Interviewer: The target is a bacterial transcriptional regulator of the XRE family: MKKQVEMCLGDQIRSERYRKNLSQLSLSQQCGLHRSYIGLIERGEKNITVINCMKVANALGISLSELIARVESSLISRDCLAEVS

The starting nanobody, numbered sequentially along its chain, is: QVKLQESGGGLVQPGESLTLSCAVSVRLTRRTLLGWYRQAPGKQREMVASIAYDGYANYLDSVKGRFTVSRDNTKNTVKLQMNSLKPEDTAIYYCNAIIELGGGEYDYWGQGTQVTVSS

Folding the sequences together gives this model.
Amino acid sequence: MKKQVEMCLGDQIRSERYRKNLSQLSLSQQCGLHRSYIGLIERGEKNITVINCMKVANALGISLSELIARVESSLISRDCLAEVS
Amino acid sequence: QVKLQESGGGLVQPGESLTLSCAVSVRLTRRTLLGWYRQAPGKQREMVASIAYDGYANYLDSVKGRFTVSRDNTKNTVKLQMNSLKPEDTAIYYCNAIIELGGGEYDYWGQGTQVTVSS
Repeated sequence: MKKQVEMCLGDQIRSERYRKNLSQLSLSQQCGLHRSYIGLIERGEKNITVINCMKVANALGISLSELIARVESSLISRDCLAEVS
Repeated sequence: QVKLQESGGGLVQPGESLTLSCAVSVRLTRRTLLGWYRQAPGKQREMVASIAYDGYANYLDSVKGRFTVSRDNTKNTVKLQMNSLKPEDTAIYYCNAIIELGGGEYDYWGQGTQVTVSS
């Protein structure tokens, strides 16, 4: 559960960053978080706080609720977990 | 080693079409952003198009409606359909992949293919 959520959140953040054609550095600058932290989040290696998740969502131009809805949908479909085989 | 190999460049007349193709030597995943960049003489390299695993694409404003990027995740290819070509599109076109490996995100580039649209 915990690791699957972290992986799917990381996948959704990466997908949205790619849709904006942003580097991890550019995203980190826009949300005021360190680039290495963005890397850890996207790889599913960090349990992000709600406040930091909101900063990332705002920098990506979406609401936190929309980001979380996409994460929940991705968990149900298991799309974000398909590459772990 | 990740390798990118472009093909499909050439000399064409204004208004004609070309399709660029790029073969990628590794499996395309959700952690792969593919794209096309170009560089004309004396200019900086610029992003032309990018495409994520789910097919979401970005385009340079000046090519929107004329160029279409696509990726085939099973054949490990990315393509750029270039319609209504103009002399301003003359450049070396580079295939690009941004790939997340466990220790970081890395850029990979092809050798480039020349596209020349006669003036």

Designer: All structures and outcomes here are predicted rather than measured, and real binding may differ.

Interviewer: The first round is Arg30→Lys/Ala57→Thr in the binder. What do the old residues touch, and what happens?

Designer: Arg30, in CDR1, forms a salt bridge with target Asp11, rests against Asp79 and Glu83, and hydrogen-bonds to Glu83 through its own backbone. Ala57 has no lasting contact. The pair comes out ahead in the prediction and becomes the template for further swaps. Lys30 trades those contacts for a hydrogen bond to the backbone of target Asp79, Thr57 stays out of contact, and binder Glu105 gains a bond to the backbone of target Gln24. Lysine may fit this acidic patch better, but neither swap can be credited alone.

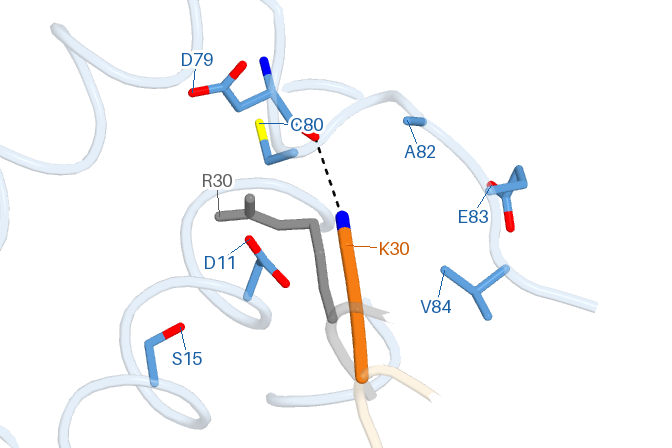
Arg30→Lys near target Asp11, Asp79 and Glu83, with the old side chain gray, the new one orange and target residues blue. Dashes in these pictures mark polar contacts in a single prediction; a bond that most other predictions lack is treated as absent in the text.

Interviewer: Binder Tyr56, in CDR2, lies against target Arg19. What does Tyr56→Arg do?

Designer: It ranks far lower, and the model cannot place the nanobody with confidence. An aromatic ring is a good partner for arginine, whereas a second positive charge probably repels it.

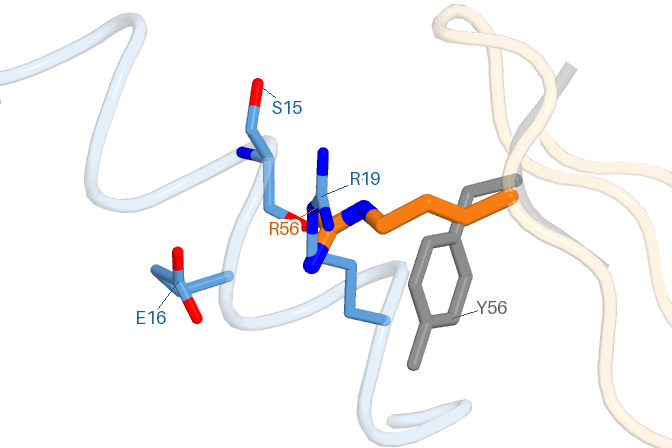
Tyr56→Arg overlaid on the template's pose, near target Ser15, Glu16 and Arg19.

Interviewer: How about Arg31→Pro/Glu100→Asp?

Designer: Binder Arg31 leans on target Arg14, and its backbone hydrogen-bonds to target Tyr18. Glu100, in CDR3, bonds to target Gln24 and lies against Arg43 in a salt bridge. This pair comes out behind. Pro31 still meets Arg14 but loses the Tyr18 bond, and Asp100 only grazes Arg43. Both bonds gained in the first round disappear, though binder Glu105 picks up one to Tyr18. Aspartate may be too short, and proline has no backbone hydrogen to donate, so either could be responsible.

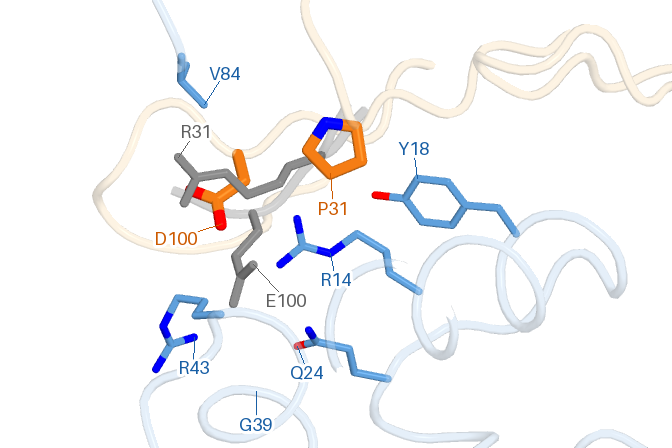
Arg31→Pro/Glu100→Asp with target Arg14, Tyr18, Gln24 and Arg43.

Interviewer: Leu33, in CDR1, sits against target Tyr18. What comes of Leu33→Tyr?

Designer: By the model, it is much less likely to bind, and no reliable arrangement emerges. The larger, rigid ring may not fit the space beside Tyr18.

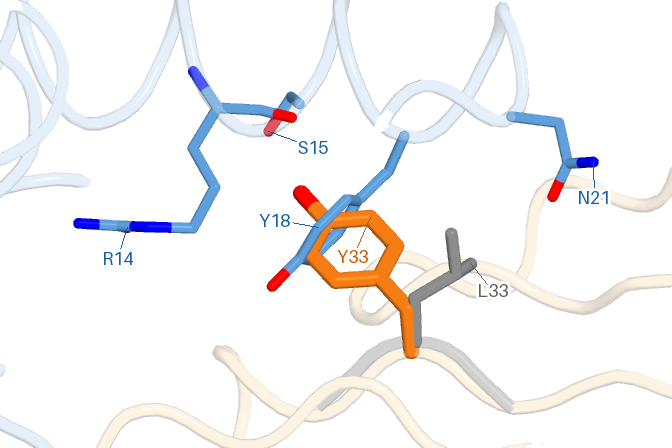
Leu33→Tyr overlaid on the template's pose, near target Tyr18 and Asn21.

Interviewer: Back at the binder tyrosine beside target Arg19, how does Tyr56→Met fare?

Designer: It falls far behind, with no trustworthy placement. Methionine is uncharged, so repulsion cannot explain both results at this position. The shared problem is plausibly the loss of tyrosine's flat ring or its hydroxyl.

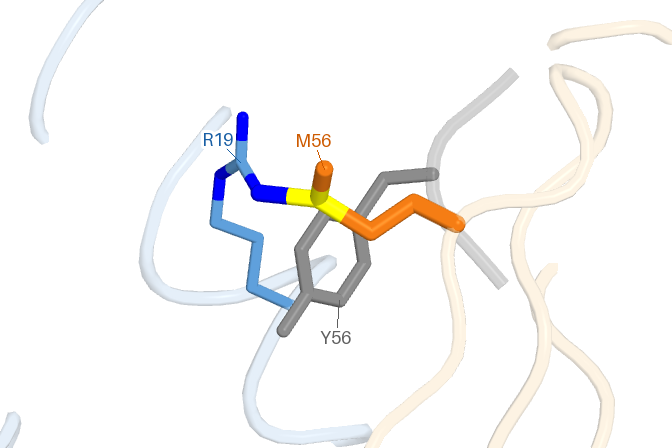
Tyr56→Met beside target Arg19.

Interviewer: Binder Asp54 forms a salt bridge with that same arginine. What about changing both neighbors, with Asp54→Ser/Tyr56→Phe?

Designer: That is expected to hurt a great deal, and the complex becomes uncertain. Keeping a ring is not enough when the negative charge and the tyrosine hydroxyl both go. The lost salt bridge is a reasonable suspect, but this round does not isolate it.

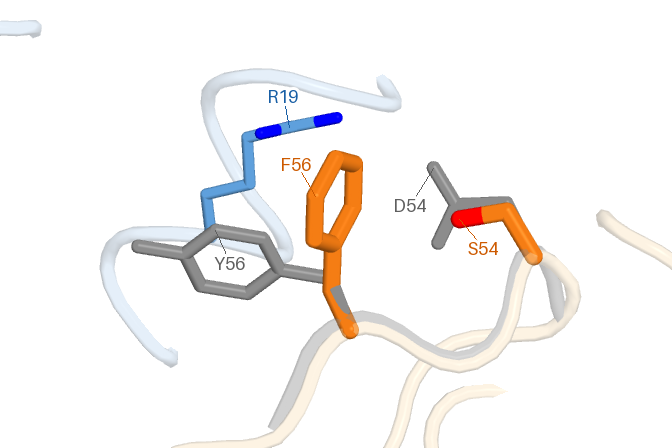
Asp54→Ser/Tyr56→Phe overlaid on the template's pose, beside target Arg19.

Interviewer: Leu33→Gln puts a polar side chain where leucine meets target Tyr18. Where does it rank?

Designer: Lower than the template. Gln33 still lies against Tyr18 and even adds a hydrogen bond to its backbone. That bond probably fails to repay the cost of taking an amide out of water and giving up leucine's greasy surface.

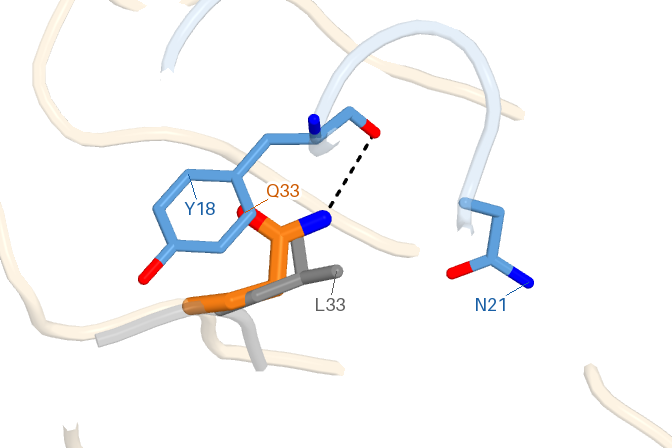
Leu33→Gln with target Tyr18 and Asn21.

Interviewer: Next is Arg31→Gly/Asp54→Gly. The arginine contacts target Arg14 and Tyr18, and the aspartate pairs with target Arg19.

Designer: The variant ranks far lower and has no dependable docking position. It removes two contacting side chains, and glycine may also loosen both loops. The share of each swap is unknown.

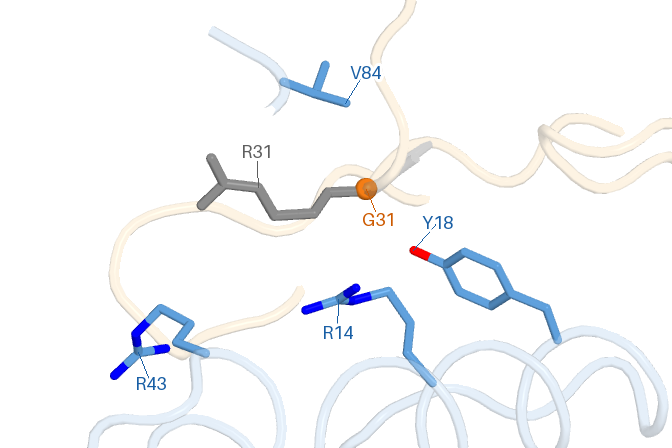
The Arg31→Gly swap overlaid on the template's pose, near target Arg14 and Tyr18.

Interviewer: And Arg31→Ala/Tyr56→Asn, which changes the binder's neighbors of target Arg14 and Arg19?

Designer: It comes out far behind in the prediction, too uncertain for new contacts to be read. Replacing Tyr56 could be enough to explain this, given the single swaps there, so it says little about Arg31.

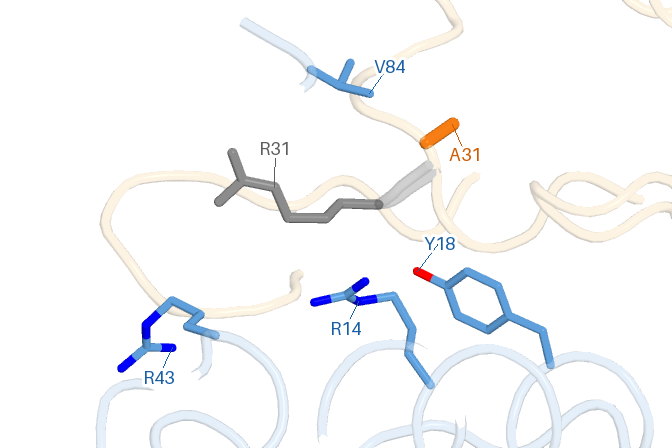
The Arg31→Ala swap overlaid on the template's pose, near target Arg14 and Tyr18.

Interviewer: Gly103, in CDR3, hydrogen-bonds to target Arg43 through its backbone. What does Gly103→Arg bring?

Designer: It ranks higher and is carried into the template. Arg103 lies along Arg43 in place of that bond, and binder Glu100 gains a salt bridge with target Arg14. Two arginines can stack despite their like charges, so the added contact surface may outweigh the repulsion.

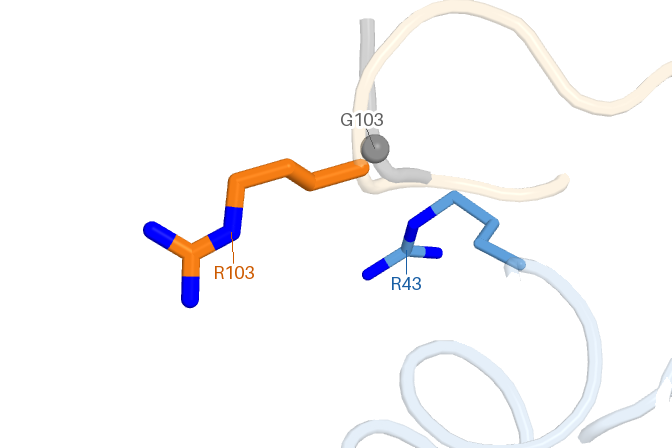
Gly103→Arg beside target Arg43.

Interviewer: Next door, binder Gly102 only brushes target Arg43. What happens with Gly102→Asp?

Designer: It ranks about level, so the template keeps glycine. Asp102 finds no steady partner. Elsewhere, binder Ile98 settles against target Ser23, binder Glu105 comes near the like charge of target Glu42, and the bridge from Glu100 to Arg14 is lost. These shifts may roughly cancel.

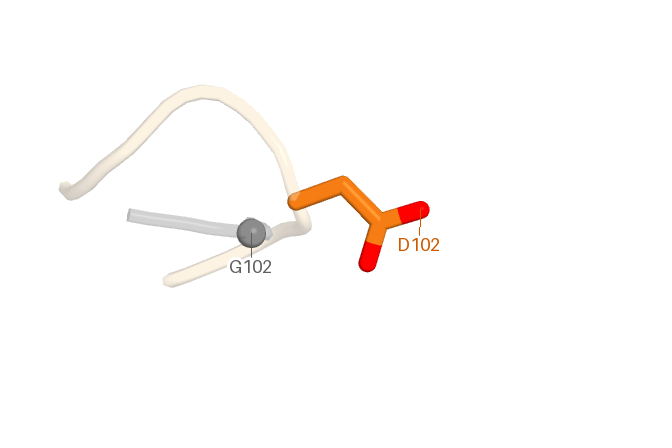
Gly102→Asp, with no target residue close enough to draw.

Interviewer: What about Tyr56→Asp/Glu105→Tyr?

Designer: Binder Tyr56 rests on target Arg19. Glu105, in CDR3, forms a salt bridge with target Arg17, touches target Gln24 and bonds to its backbone. The double swap is much less likely to bind, by the model, which finds no convincing placement. Aspartate could in principle pair with Arg19, but any such benefit seems outweighed by losing the ring there, the bridge to Arg17, or both.

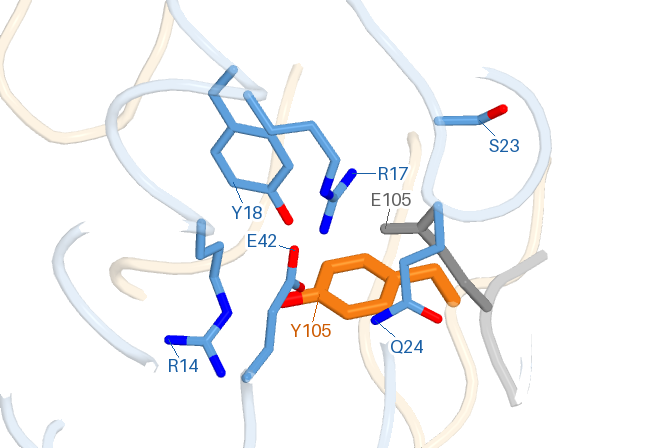
The Glu105→Tyr swap overlaid on the template's pose, near target Arg17, Tyr18 and Gln24.

Interviewer: Binder Asn58 hydrogen-bonds to the backbone of target Arg19. How does Asn58→Glu/Glu105→Asp do, changing both it and the partner of target Arg17?

Designer: It ranks far below the template, with the binding geometry unresolved. Glutamate cannot donate a hydrogen bond as asparagine does, and aspartate may fall short of Arg17. Either or both could matter.

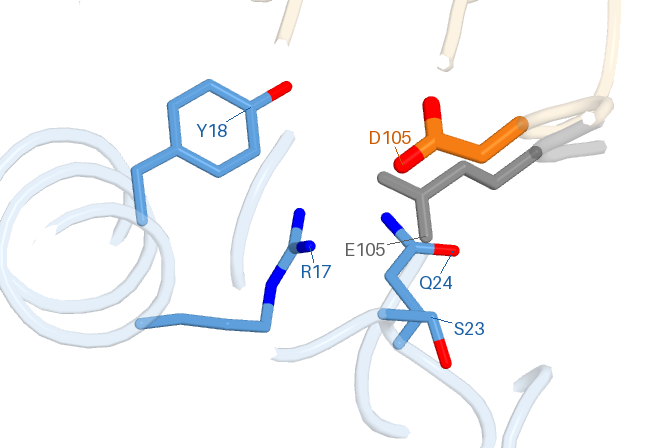
The Glu105→Asp swap overlaid on the template's pose, near target Arg17 and Gln24.

Interviewer: Tyr53, in CDR2, makes no consistent contact with the target. What does Tyr53→Leu do?

Designer: It is expected to hurt badly, and the model no longer settles on a complex. The contacts do not explain this. Perhaps the ring supports the shape of the loop carrying Asp54 and Tyr56.

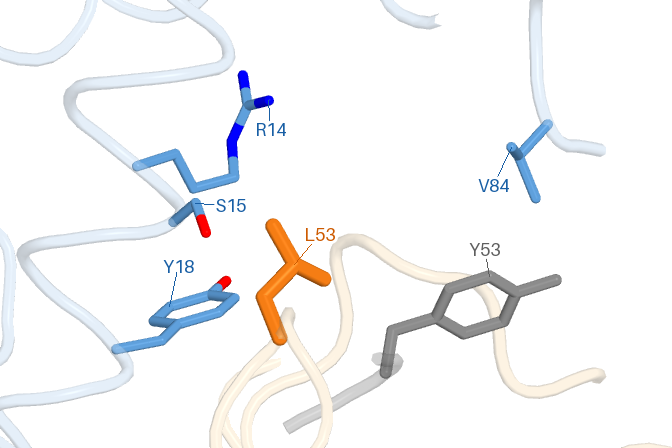
Tyr53→Leu overlaid on the template's pose, near target Arg14, Ser15 and Tyr18.

Interviewer: In the current template, Leu33 touches target Tyr18 and Asn21. What about Leu33→Glu?

Designer: It comes out far behind, without a credible fit to the target. Glutamine has nearly the same shape and costs less, which suggests that burying a charge beside Tyr18 is especially unfavorable.

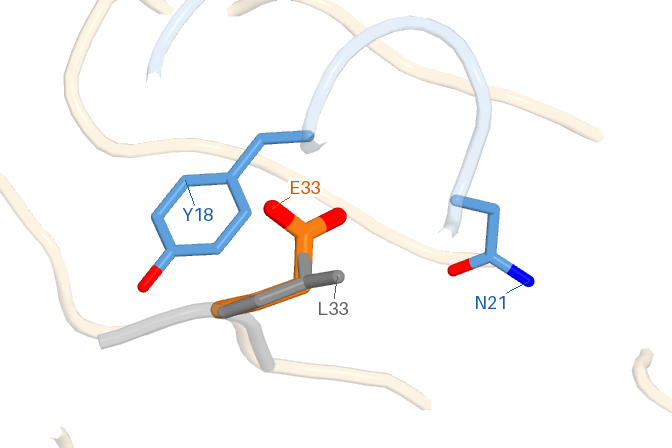
Leu33→Glu overlaid on the template's pose, near target Tyr18 and Asn21.

Interviewer: Ile98, in CDR3, makes only glancing contact with target Tyr18 and Ser23. How does Ile98→Leu compare?

Designer: It is more likely to bind, by the model, and joins the template. Leu98 sits more fully against Ser23, although binder Glu100 loses its bridge to target Arg14. Moving the branch one carbon outward probably lets a side chain of the same size meet the surface better.

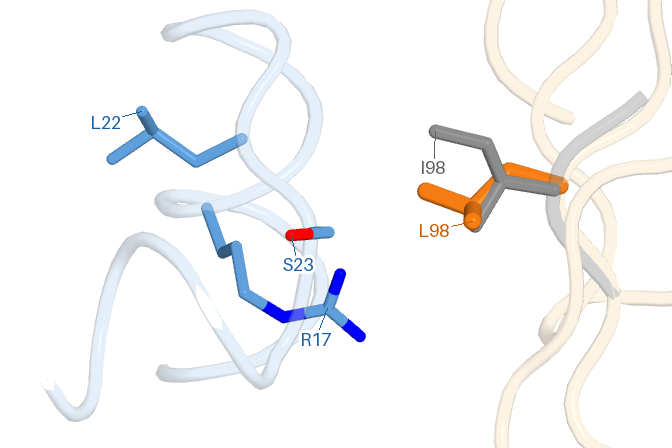
Ile98→Leu with target Arg17, Leu22 and Ser23.

Interviewer: And Asp54→Arg, at the binder's salt bridge with target Arg19?

Designer: It ranks far lower, and its position on the target is left in doubt. Reversing the charge likely turns attraction into repulsion. This single swap also fits the large losses in both paired rounds that remove Asp54.

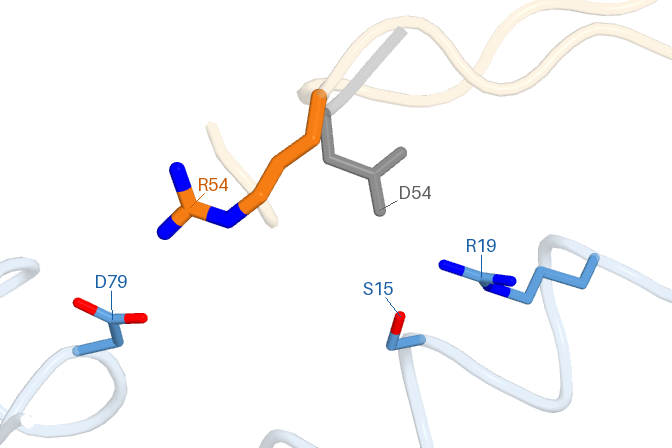
Asp54→Arg overlaid on the template's pose, near target Ser15, Arg19 and Asp79.

Interviewer: Which design is best overall?

Designer: The one carrying Arg30→Lys/Ala57→Thr/Ile98→Leu/Gly103→Arg. It ranks far above the start, and its interface is predicted with confidence. Its sequence is: QVKLQESGGGLVQPGESLTLSCAVSVRLTKRTLLGWYRQAPGKQREMVASIAYDGYTNYLDSVKGRFTVSRDNTKNTVKLQMNSLKPEDTAIYYCNALIELGRGEYDYWGQGTQVTVSS

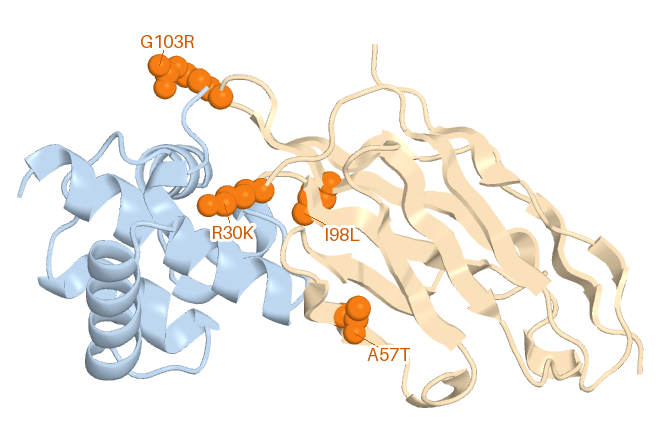
The whole final complex, with the target pale blue, the binder pale orange and the side chains that differ from the start as orange spheres.

Interviewer: So what does this target want from a binder?

Designer: The predictions favor a close fit around target Tyr18 and Arg19. Tyr18 takes nonpolar contact from binder Leu33 and Ala52, plus hydrogen bonds with the backbone of binder Arg31 and Thr32, while binder Ser50 bonds to nearby target Asn21. Arg19 is best served by three binder side chains: an acid at 54, tyrosine at 56 and a hydrogen-bond donor at 58.

In CDR3, they favor glutamates at 100 and 105, long enough to reach target Arg43 and Arg17 while both bond to Gln24, though the evidence for these and for Asn58 comes from paired swaps. Leucine suits binder position 98, against target Ser23. Arginine suits 103, where in the final design it lies on target Arg43, bridges to Glu45 and bonds to Arg35 through its own backbone. In CDR1, Lys30 meets target Asp79 and Glu83, though its benefit cannot be separated from that of Thr57.

The predictions argue against a bulky, polar or charged replacement for binder Leu33, a positive charge at 54, and giving up Tyr56 or Tyr53, even though Tyr53 has no steady contact. They favor keeping that core intact and adding contact where CDR3 meets the target only lightly.